The starting design is a 116-residue nanobody that sits with all three CDR loops against a largely helical, acidic face of acyl carrier protein. The structures and binding effects here are model predictions, so experiments might show something different.

Target: MSDIADRVKNIVVEHLGVDADKVVEGASFIDDLGADSLDTVELVMAFEEEFGVEIPDDAAEKILTVKDAVSFLEESAS

Starting design: QVQLQESGGGLVQAGGSLRLSCVASGRPVSKLIIVWFRQAPGKERKFVAAIAKRVIEYAESVKGRFTISRDNAKNTVHLQMNSLKPEDTAVYYCHSYSRLRGEEYWGKGTQVTVSS

Co-folded model of the target and the binder:
Amino acid sequence: MSDIADRVKNIVVEHLGVDADKVVEGASFIDDLGADSLDTVELVMAFEEEFGVEIPDDAAEKILTVKDAVSFLEESAS
Amino acid sequence: QVQLQESGGGLVQAGGSLRLSCVASGRPVSKLIIVWFRQAPGKERKFVAAIAKRVIEYAESVKGRFTISRDNAKNTVHLQMNSLKPEDTAVYYCHSYSRLRGEEYWGKGTQVTVSS
Repeated sequence: MSDIADRVKNIVVEHLGVDADKVVEGASFIDDLGADSLDTVELVMAFEEEFGVEIPDDAAEKILTVKDAVSFLEESAS
Repeated sequence: QVQLQESGGGLVQAGGSLRLSCVASGRPVSKLIIVWFRQAPGKERKFVAAIAKRVIEYAESVKGRFTISRDNAKNTVHLQMNSLKPEDTAVYYCHSYSRLRGEEYWGKGTQVTVSS
């Protein structure tokens, strides 16, 4: 499991207040983890601060699942 | 440290309009979550509207009457309030928060009074 994946999972658990067991790669923030649209923006902003990156709005719109977030962040770190 | 300053409140007749401003300092407003709350006398603060990146949310009671917008060049969020009703009378607060940083910031509030 990548360090990025672990850090993303921790942010999601903390921000959404969900069980860590539910935060799997394919989990949808809205459909599976109970986020609303403001929650997803909060998550994106938390990812930007945690990883020291800028996530453009058009990229943020495509971050719908845990896997989407991890994939974007791994690409940004390479 | 983020500081928030509201302005634009006042007295207006029912059916009228007001435009509130929340000027941020310390960080770009494009990097902030900005929420308007209002508090009527003797009541709890209630959510009015929020803007964060592209996301805009409204309380059901103001939907269609209020419009939130952001002016990044002036580091300001506006709340355009149309078709005002006496029940909109309250102190309006600008609020920002960051869960990651454990921070929250409040403006001093601006009074809005809608007479019938």

Numbering runs sequentially along each chain, not by an antibody scheme. In CDR1, binder Lys31 forms a salt bridge with target Glu54. In CDR2, binder Ala52 and Val55 lie against target Val41, while Lys53 and Arg54 pair with target carboxylates. In CDR3, binder Tyr97 and Arg99 engage target Glu42, and Leu100 and Arg101 meet target Glu49. Each trial makes replacements in the best binder so far, called the reference.

## Trial 1

In terms of predicted binding, Val55Tyr/Leu100Tyr makes the binder far superior to the starting design. Tyr55 keeps valine's contacts with target Ser37 and Val41 and adds Leu38. Where leucine met only target Glu49, Tyr100 also covers Ala46 and hydrogen-bonds to Glu50. The larger rings probably fill more of the helical surface, though their contributions cannot be separated. Both replacements carry forward.

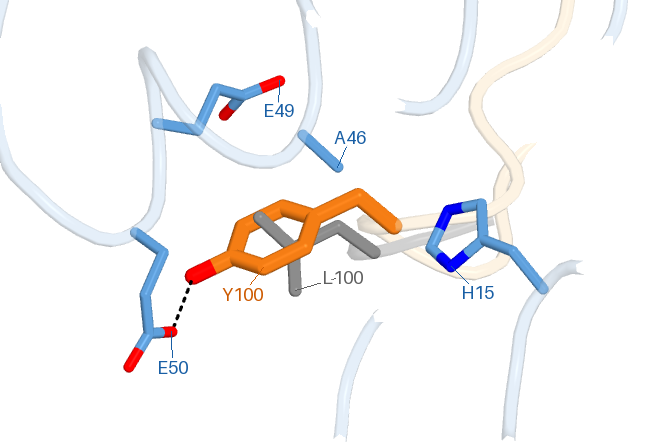
Leu100Tyr beside target His15, Ala46, Glu49 and Glu50, with the old side chain gray, the new one orange and target residues blue. These views use one predicted model apiece and draw its polar contacts as dashes; a bond that most other predictions lack is treated as absent in the text.

## Trial 2

If Lys31Arg/Tyr55Arg is introduced, binding is predicted to weaken sharply. Arg31 keeps the positive charge but loses the salt bridge to target Glu54. Arg55 hydrogen-bonds to target Ser37 but gives up Leu38, and a charged group may suit this largely nonpolar patch poorly. The reference stands.

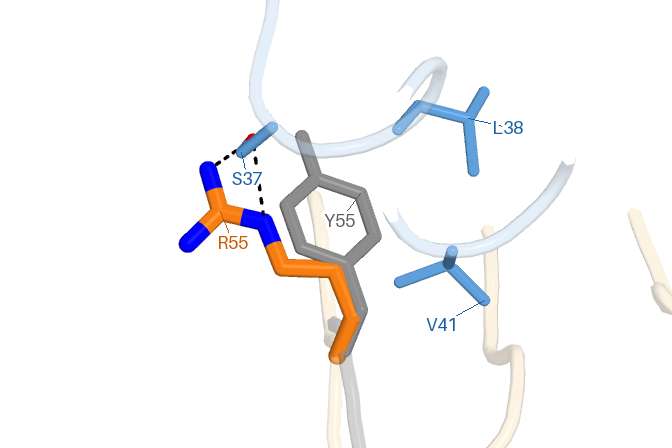
Tyr55Arg beside target Ser37, Leu38 and Val41.

## Trial 3

Variant Arg54Phe/Tyr55Ser, modelled against the target, shows a large loss in affinity. Phe54 gains nonpolar contacts with target Val41, Val44 and Ala60 but cannot keep arginine's salt bridges to Asp57 and Glu61. Little Ser55 only grazes the patch tyrosine covered. The new packing apparently cannot repay these losses, and neither replacement is kept.

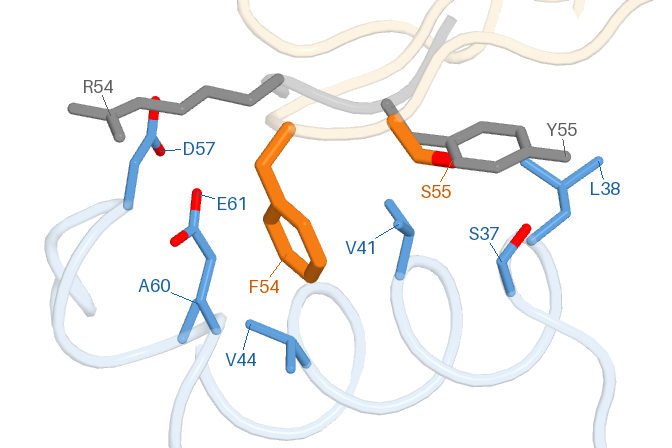
Arg54Phe/Tyr55Ser with target Ser37, Val41, Val44, Asp57 and Glu61.

## Trial 4

In silico, Tyr55Arg/Arg99Ser should lower affinity greatly. The variant cannot be placed reliably on the target, so its contacts are unknown. In the reference, which stays, Arg99 bridges target Asp39 and Glu42 and hydrogen-bonds to the His15 backbone. Short, neutral serine is unlikely to reproduce that network.

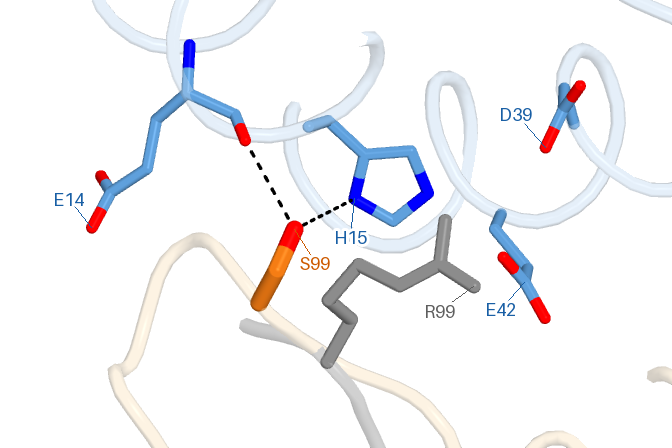
Arg99Ser near target Glu14, His15, Asp39 and Glu42.

## Trial 5

For computed binding, Tyr97Ser/Ser98Ile leaves the binder far inferior to the reference, and the pair is dropped. Tyr97 had rested against target Glu42 and hydrogen-bonded to it, while Ser98 only brushed target Glu49. Losing the tyrosine is a plausible cause, but no dependable structure is available to support this.

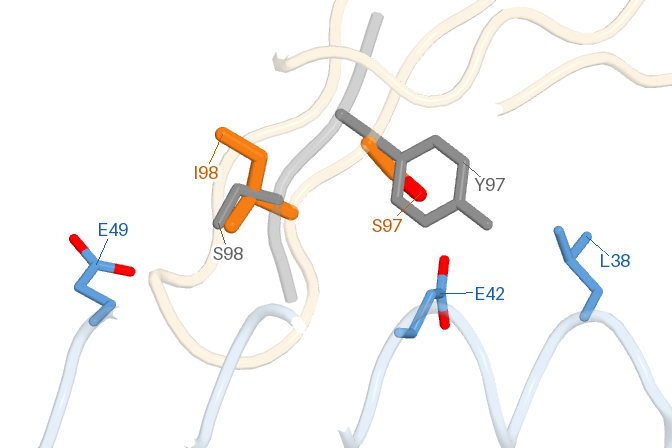
Tyr97Ser/Ser98Ile near target Leu38, Glu42 and Glu49.

## Trial 6

With Ala52Val/Lys53Arg/Gly102Lys introduced, binding is expected to improve. Val52 settles onto target Val41 and Met45, which alanine scarcely reached. Arg53 preserves lysine's salt bridges to target Glu48 and Asp57 and its hydrogen bond to the Ile55 backbone. Lys102 adds a salt bridge to target Glu14, where glycine had no lasting contact. Fuller packing and the extra charge pair may both help, and all three replacements enter the reference.

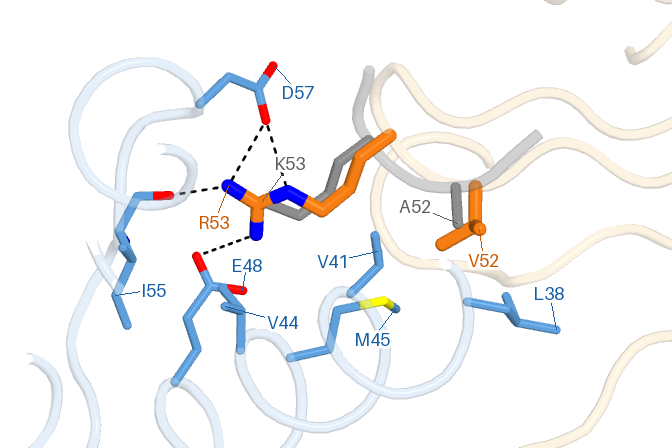
Ala52Val/Lys53Arg with target Val41, Met45, Glu48, Ile55 and Asp57.

## Trial 7

Variant Arg54Glu/Tyr55Val/Tyr97His gives a large predicted loss in affinity. Arg54 had paired with target Asp57, Asp58 and Glu61, whereas glutamate puts a negative charge near Asp57 and probably repels it. His97 loses the hydrogen bond to target Glu42, and Val55 no longer reaches target Ser37. The reference is unchanged.

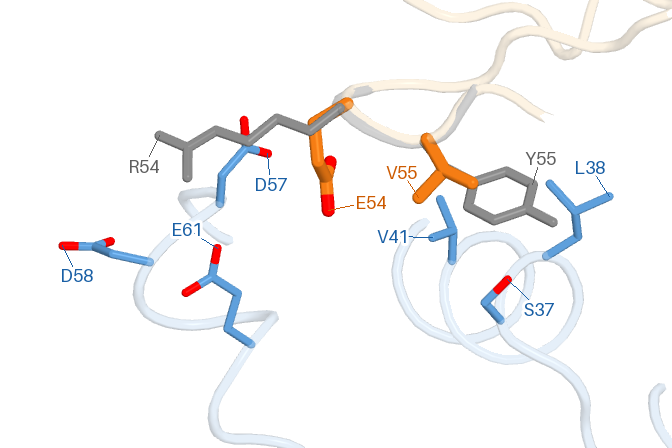
Arg54Glu/Tyr55Val with target Ser37, Leu38, Val41, Asp57, Asp58 and Glu61.

## Trial 8

By computation, Lys31Asn/Tyr100His should lower affinity steeply. Neutral Asn31 forfeits the salt bridge to target Glu54. His100 touches target Ile11, Ala46 and Glu50, but lacks tyrosine's contact with Glu49 and hydrogen bond to Glu50. Either loss could matter, and both replacements are discarded.

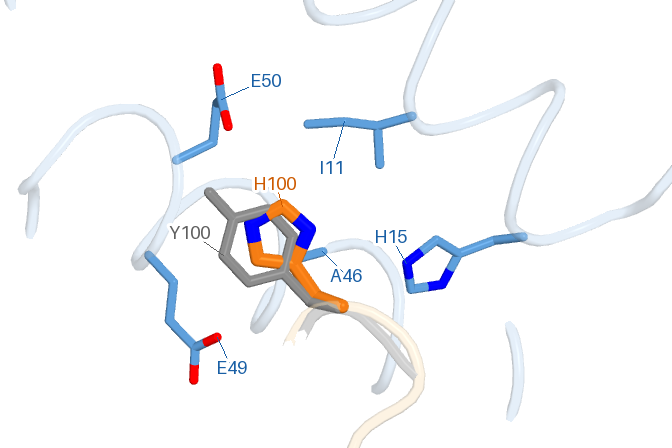
Tyr100His among target Ile11, His15, Ala46, Glu49 and Glu50.

## Trial 9

In modelled binding, Tyr55Met/Tyr97Trp/Tyr100Phe puts the binder far below the reference. Met55 lets go of target Leu38, which Trp97 now touches while still hydrogen-bonding to target Glu42. Phe100 covers the same residues as tyrosine but has no hydroxyl to offer target Glu50. These modest differences explain so large a drop only in part. Nothing carries forward.

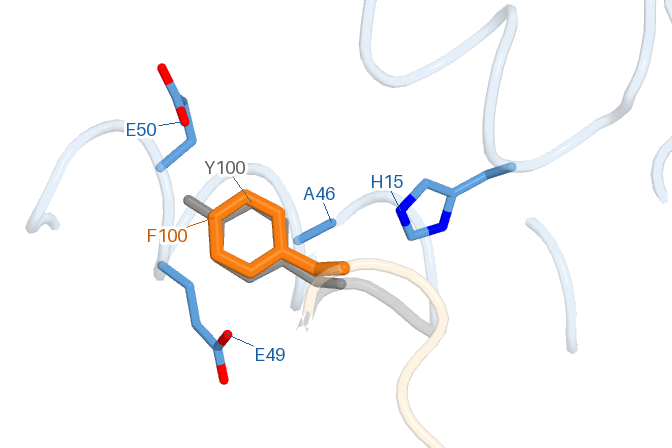
Tyr100Phe beside target His15, Ala46, Glu49 and Glu50.

## Trial 10

If the binder takes Lys31Arg/Ser98Glu/Tyr100Gln, binding is predicted to weaken greatly. No trustworthy arrangement of the complex emerges, so any explanation is tentative. Glu98 would bring a like charge near target Glu49, and Gln100 removes the ring that lay over target Ala46, Glu49 and Glu50. The reference holds.

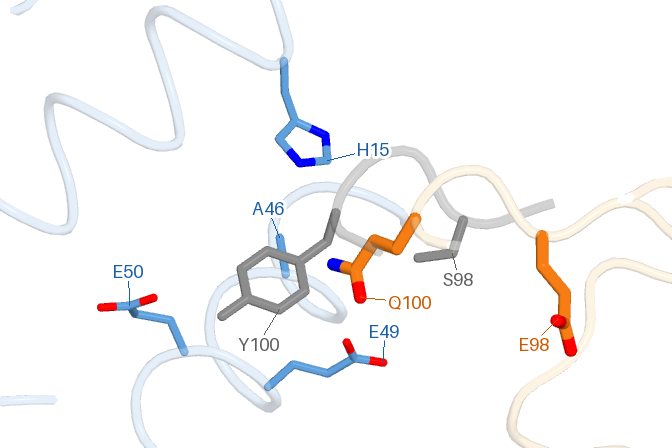
Ser98Glu/Tyr100Gln near target His15, Ala46, Glu49 and Glu50.

## Trial 11

Variant Arg27Gly/Arg99Leu shows a loss in computed affinity and is set aside. Leu99 lies against target His15 and Glu42, but without arginine's backbone hydrogen bond or salt bridges. Arg27 had only skimmed target Glu49, so position 99 is the likelier cause, although both replacements remove positive charge.

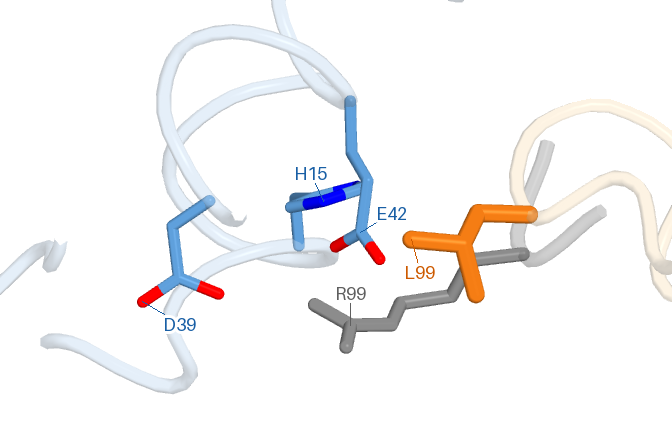
Arg99Leu beside target His15, Asp39 and Glu42.

## Trial 12

In silico, Ala50Leu/Tyr55Leu should raise affinity. Leu55 covers target Ser37, Leu38 and Val41 just as tyrosine did, so this patch seems not to need a ring. Leu50 makes a glancing contact with target Leu38, where alanine had no stable partner. Aliphatic side chains may fit more snugly here, but the contacts hardly account for the gain. Both replacements join the reference.

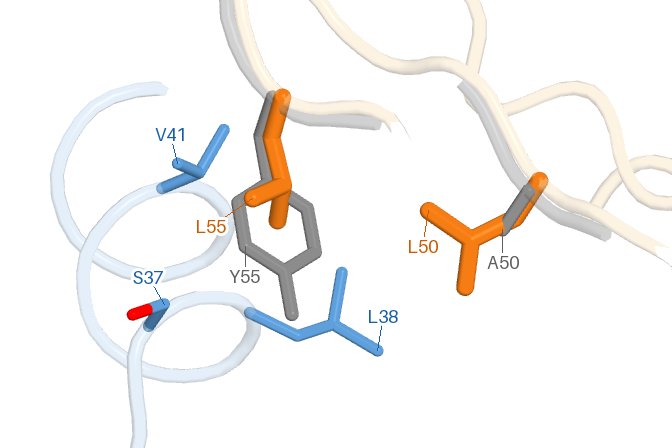
Ala50Leu/Tyr55Leu beside target Ser37, Leu38 and Val41.

## Trial 13

In terms of predicted binding, Tyr100His/Arg101Tyr makes the binder inferior to the reference. This time His100 retains tyrosine's contacts, including the hydrogen bond to target Glu50. Tyr101 still leans on target Glu49 but cannot form arginine's salt bridge, which may be the main cost. Neither replacement is retained.

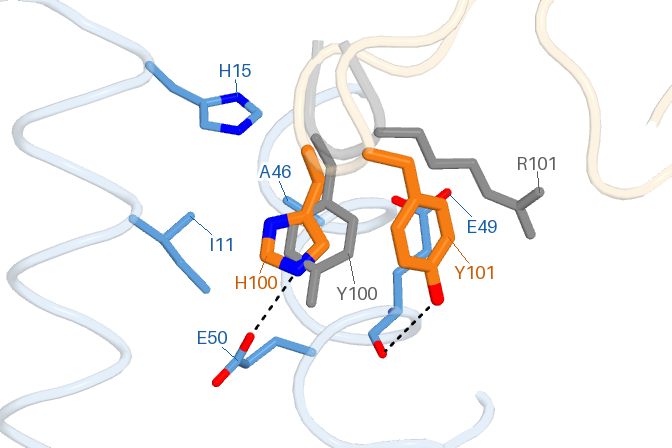
Tyr100His/Arg101Tyr with target Ile11, Ala46, Glu49 and Glu50.

## Trial 14

Introducing Arg54Gly/Arg99Pro/Tyr100Ser is expected to weaken binding severely. Gly54 abandons target Asp57, Asp58 and Glu61. Pro99 trades polar bonds to target His15 and Glu42 for contact with Met45 and Ala46, and Ser100 keeps little of tyrosine's footprint. Binder Arg101 also switches from target Glu49 to Glu42, suggesting a rearranged loop. The reference stands.

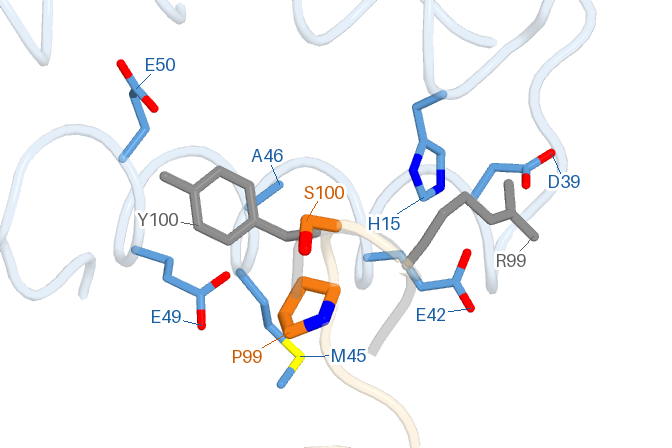
Arg99Pro/Tyr100Ser with target His15, Glu42, Met45, Ala46, Glu49 and Glu50.

## Trial 15

Variant Arg54Pro/Leu55Phe, modelled against the target, loses affinity. Pro54 stays against target Asp57 but forms none of arginine's salt bridges. Phe55 keeps target Ser37 and Leu38 while losing Val41. Binder Leu50 sits more firmly on target Leu38, apparently without making up the difference, and the variant is dropped.

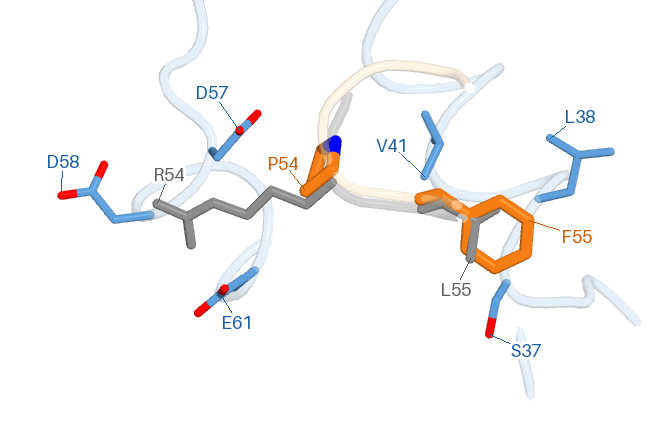
Arg54Pro/Leu55Phe with target Ser37, Leu38, Val41, Asp57, Asp58 and Glu61.

## Trial 16

By computation, Arg53Gln/Tyr100Gly should lower affinity greatly. Gln53 loses the salt bridges to target Glu48 and Asp57 and the hydrogen bond to the Ile55 backbone. Gly100 has no side chain to cover target Ala46 and Glu50. Two loops probably loosen at once, and the reference remains.

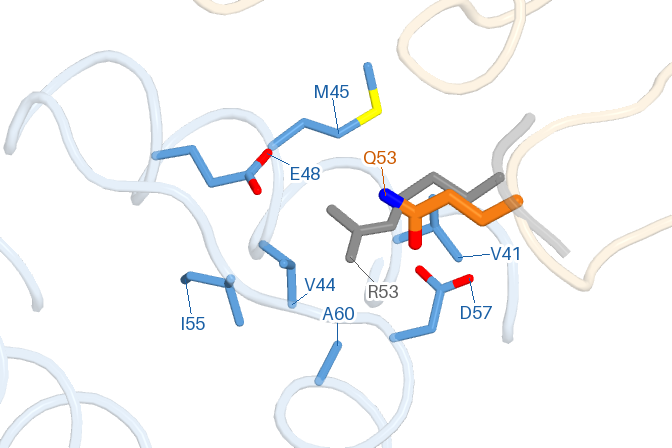
Arg53Gln among target Val41, Met45, Glu48, Ile55 and Asp57.

## Trial 17

For predicted binding, Arg53Tyr/Ser98Arg leaves the binder inferior to the reference. Tyr53 still lies on target Val41 and Met45 but loses arginine's polar bonds. Arg98 turns serine's faint contact with target Glu49 into a salt bridge, and binder Lys31 picks up target Glu48 and the Ile55 backbone. These gains seem insufficient, and neither replacement is kept.

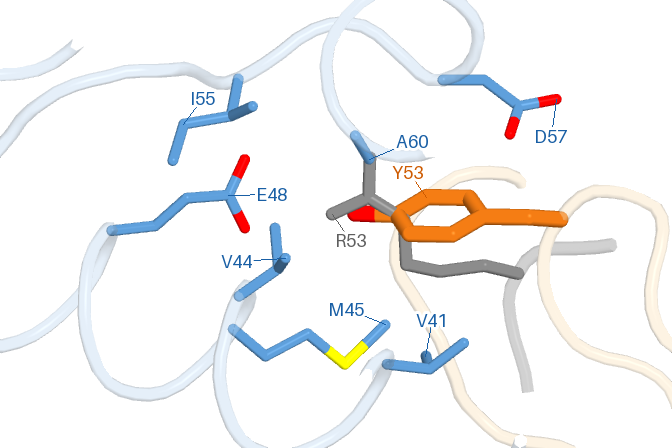
Arg53Tyr among target Val41, Met45, Glu48, Ile55 and Asp57.

## The final design

The best design is that of trial 12, predicted to bind far better than the start. It carries Ala50Leu/Ala52Val/Lys53Arg/Val55Leu/Leu100Tyr/Gly102Lys.

Final sequence: QVQLQESGGGLVQAGGSLRLSCVASGRPVSKLIIVWFRQAPGKERKFVALIVRRLIEYAESVKGRFTISRDNAKNTVHLQMNSLKPEDTAVYYCHSYSRYRKEEYWGKGTQVTVSS

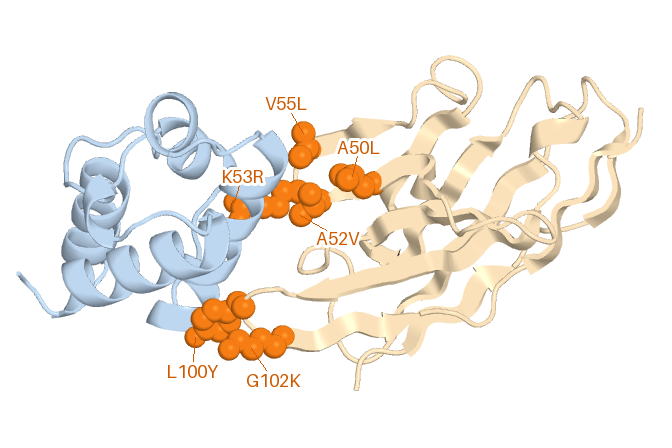
The final complex, with the target pale blue, the binder pale orange and side chains that differ from the start as orange spheres.

The predictions favor a binder that covers the target's nonpolar strip of Leu38, Val41 and Met45 and meets the surrounding carboxylates with positive charge. Every trial combines replacements, so preferences at single positions are inferences.

On the strip, the favored binder side chains are aliphatic: Ile33, Val52 and Leu55, with Leu50 at the margin. Around it, binder Lys31 pairs with target Glu54, Arg53 with target Glu48 and Asp57, and Arg54 with target Asp57, Asp58 and Glu61. Binder Arg99, Arg101 and Lys102 answer target Glu42, Glu49 and Glu14, respectively. Tyrosines at binder positions 97 and 100 combine packing with hydrogen bonds to target Glu42 and Glu50.

The predictions disfavor neutralizing those basic residues, placing acidic ones near the target's carboxylates, shrinking either tyrosine, or putting a charged or very small side chain at binder position 55. Positive charge alone appears insufficient: as arginine at binder position 31 suggests, the side chain must also sit where it can pair with its partner.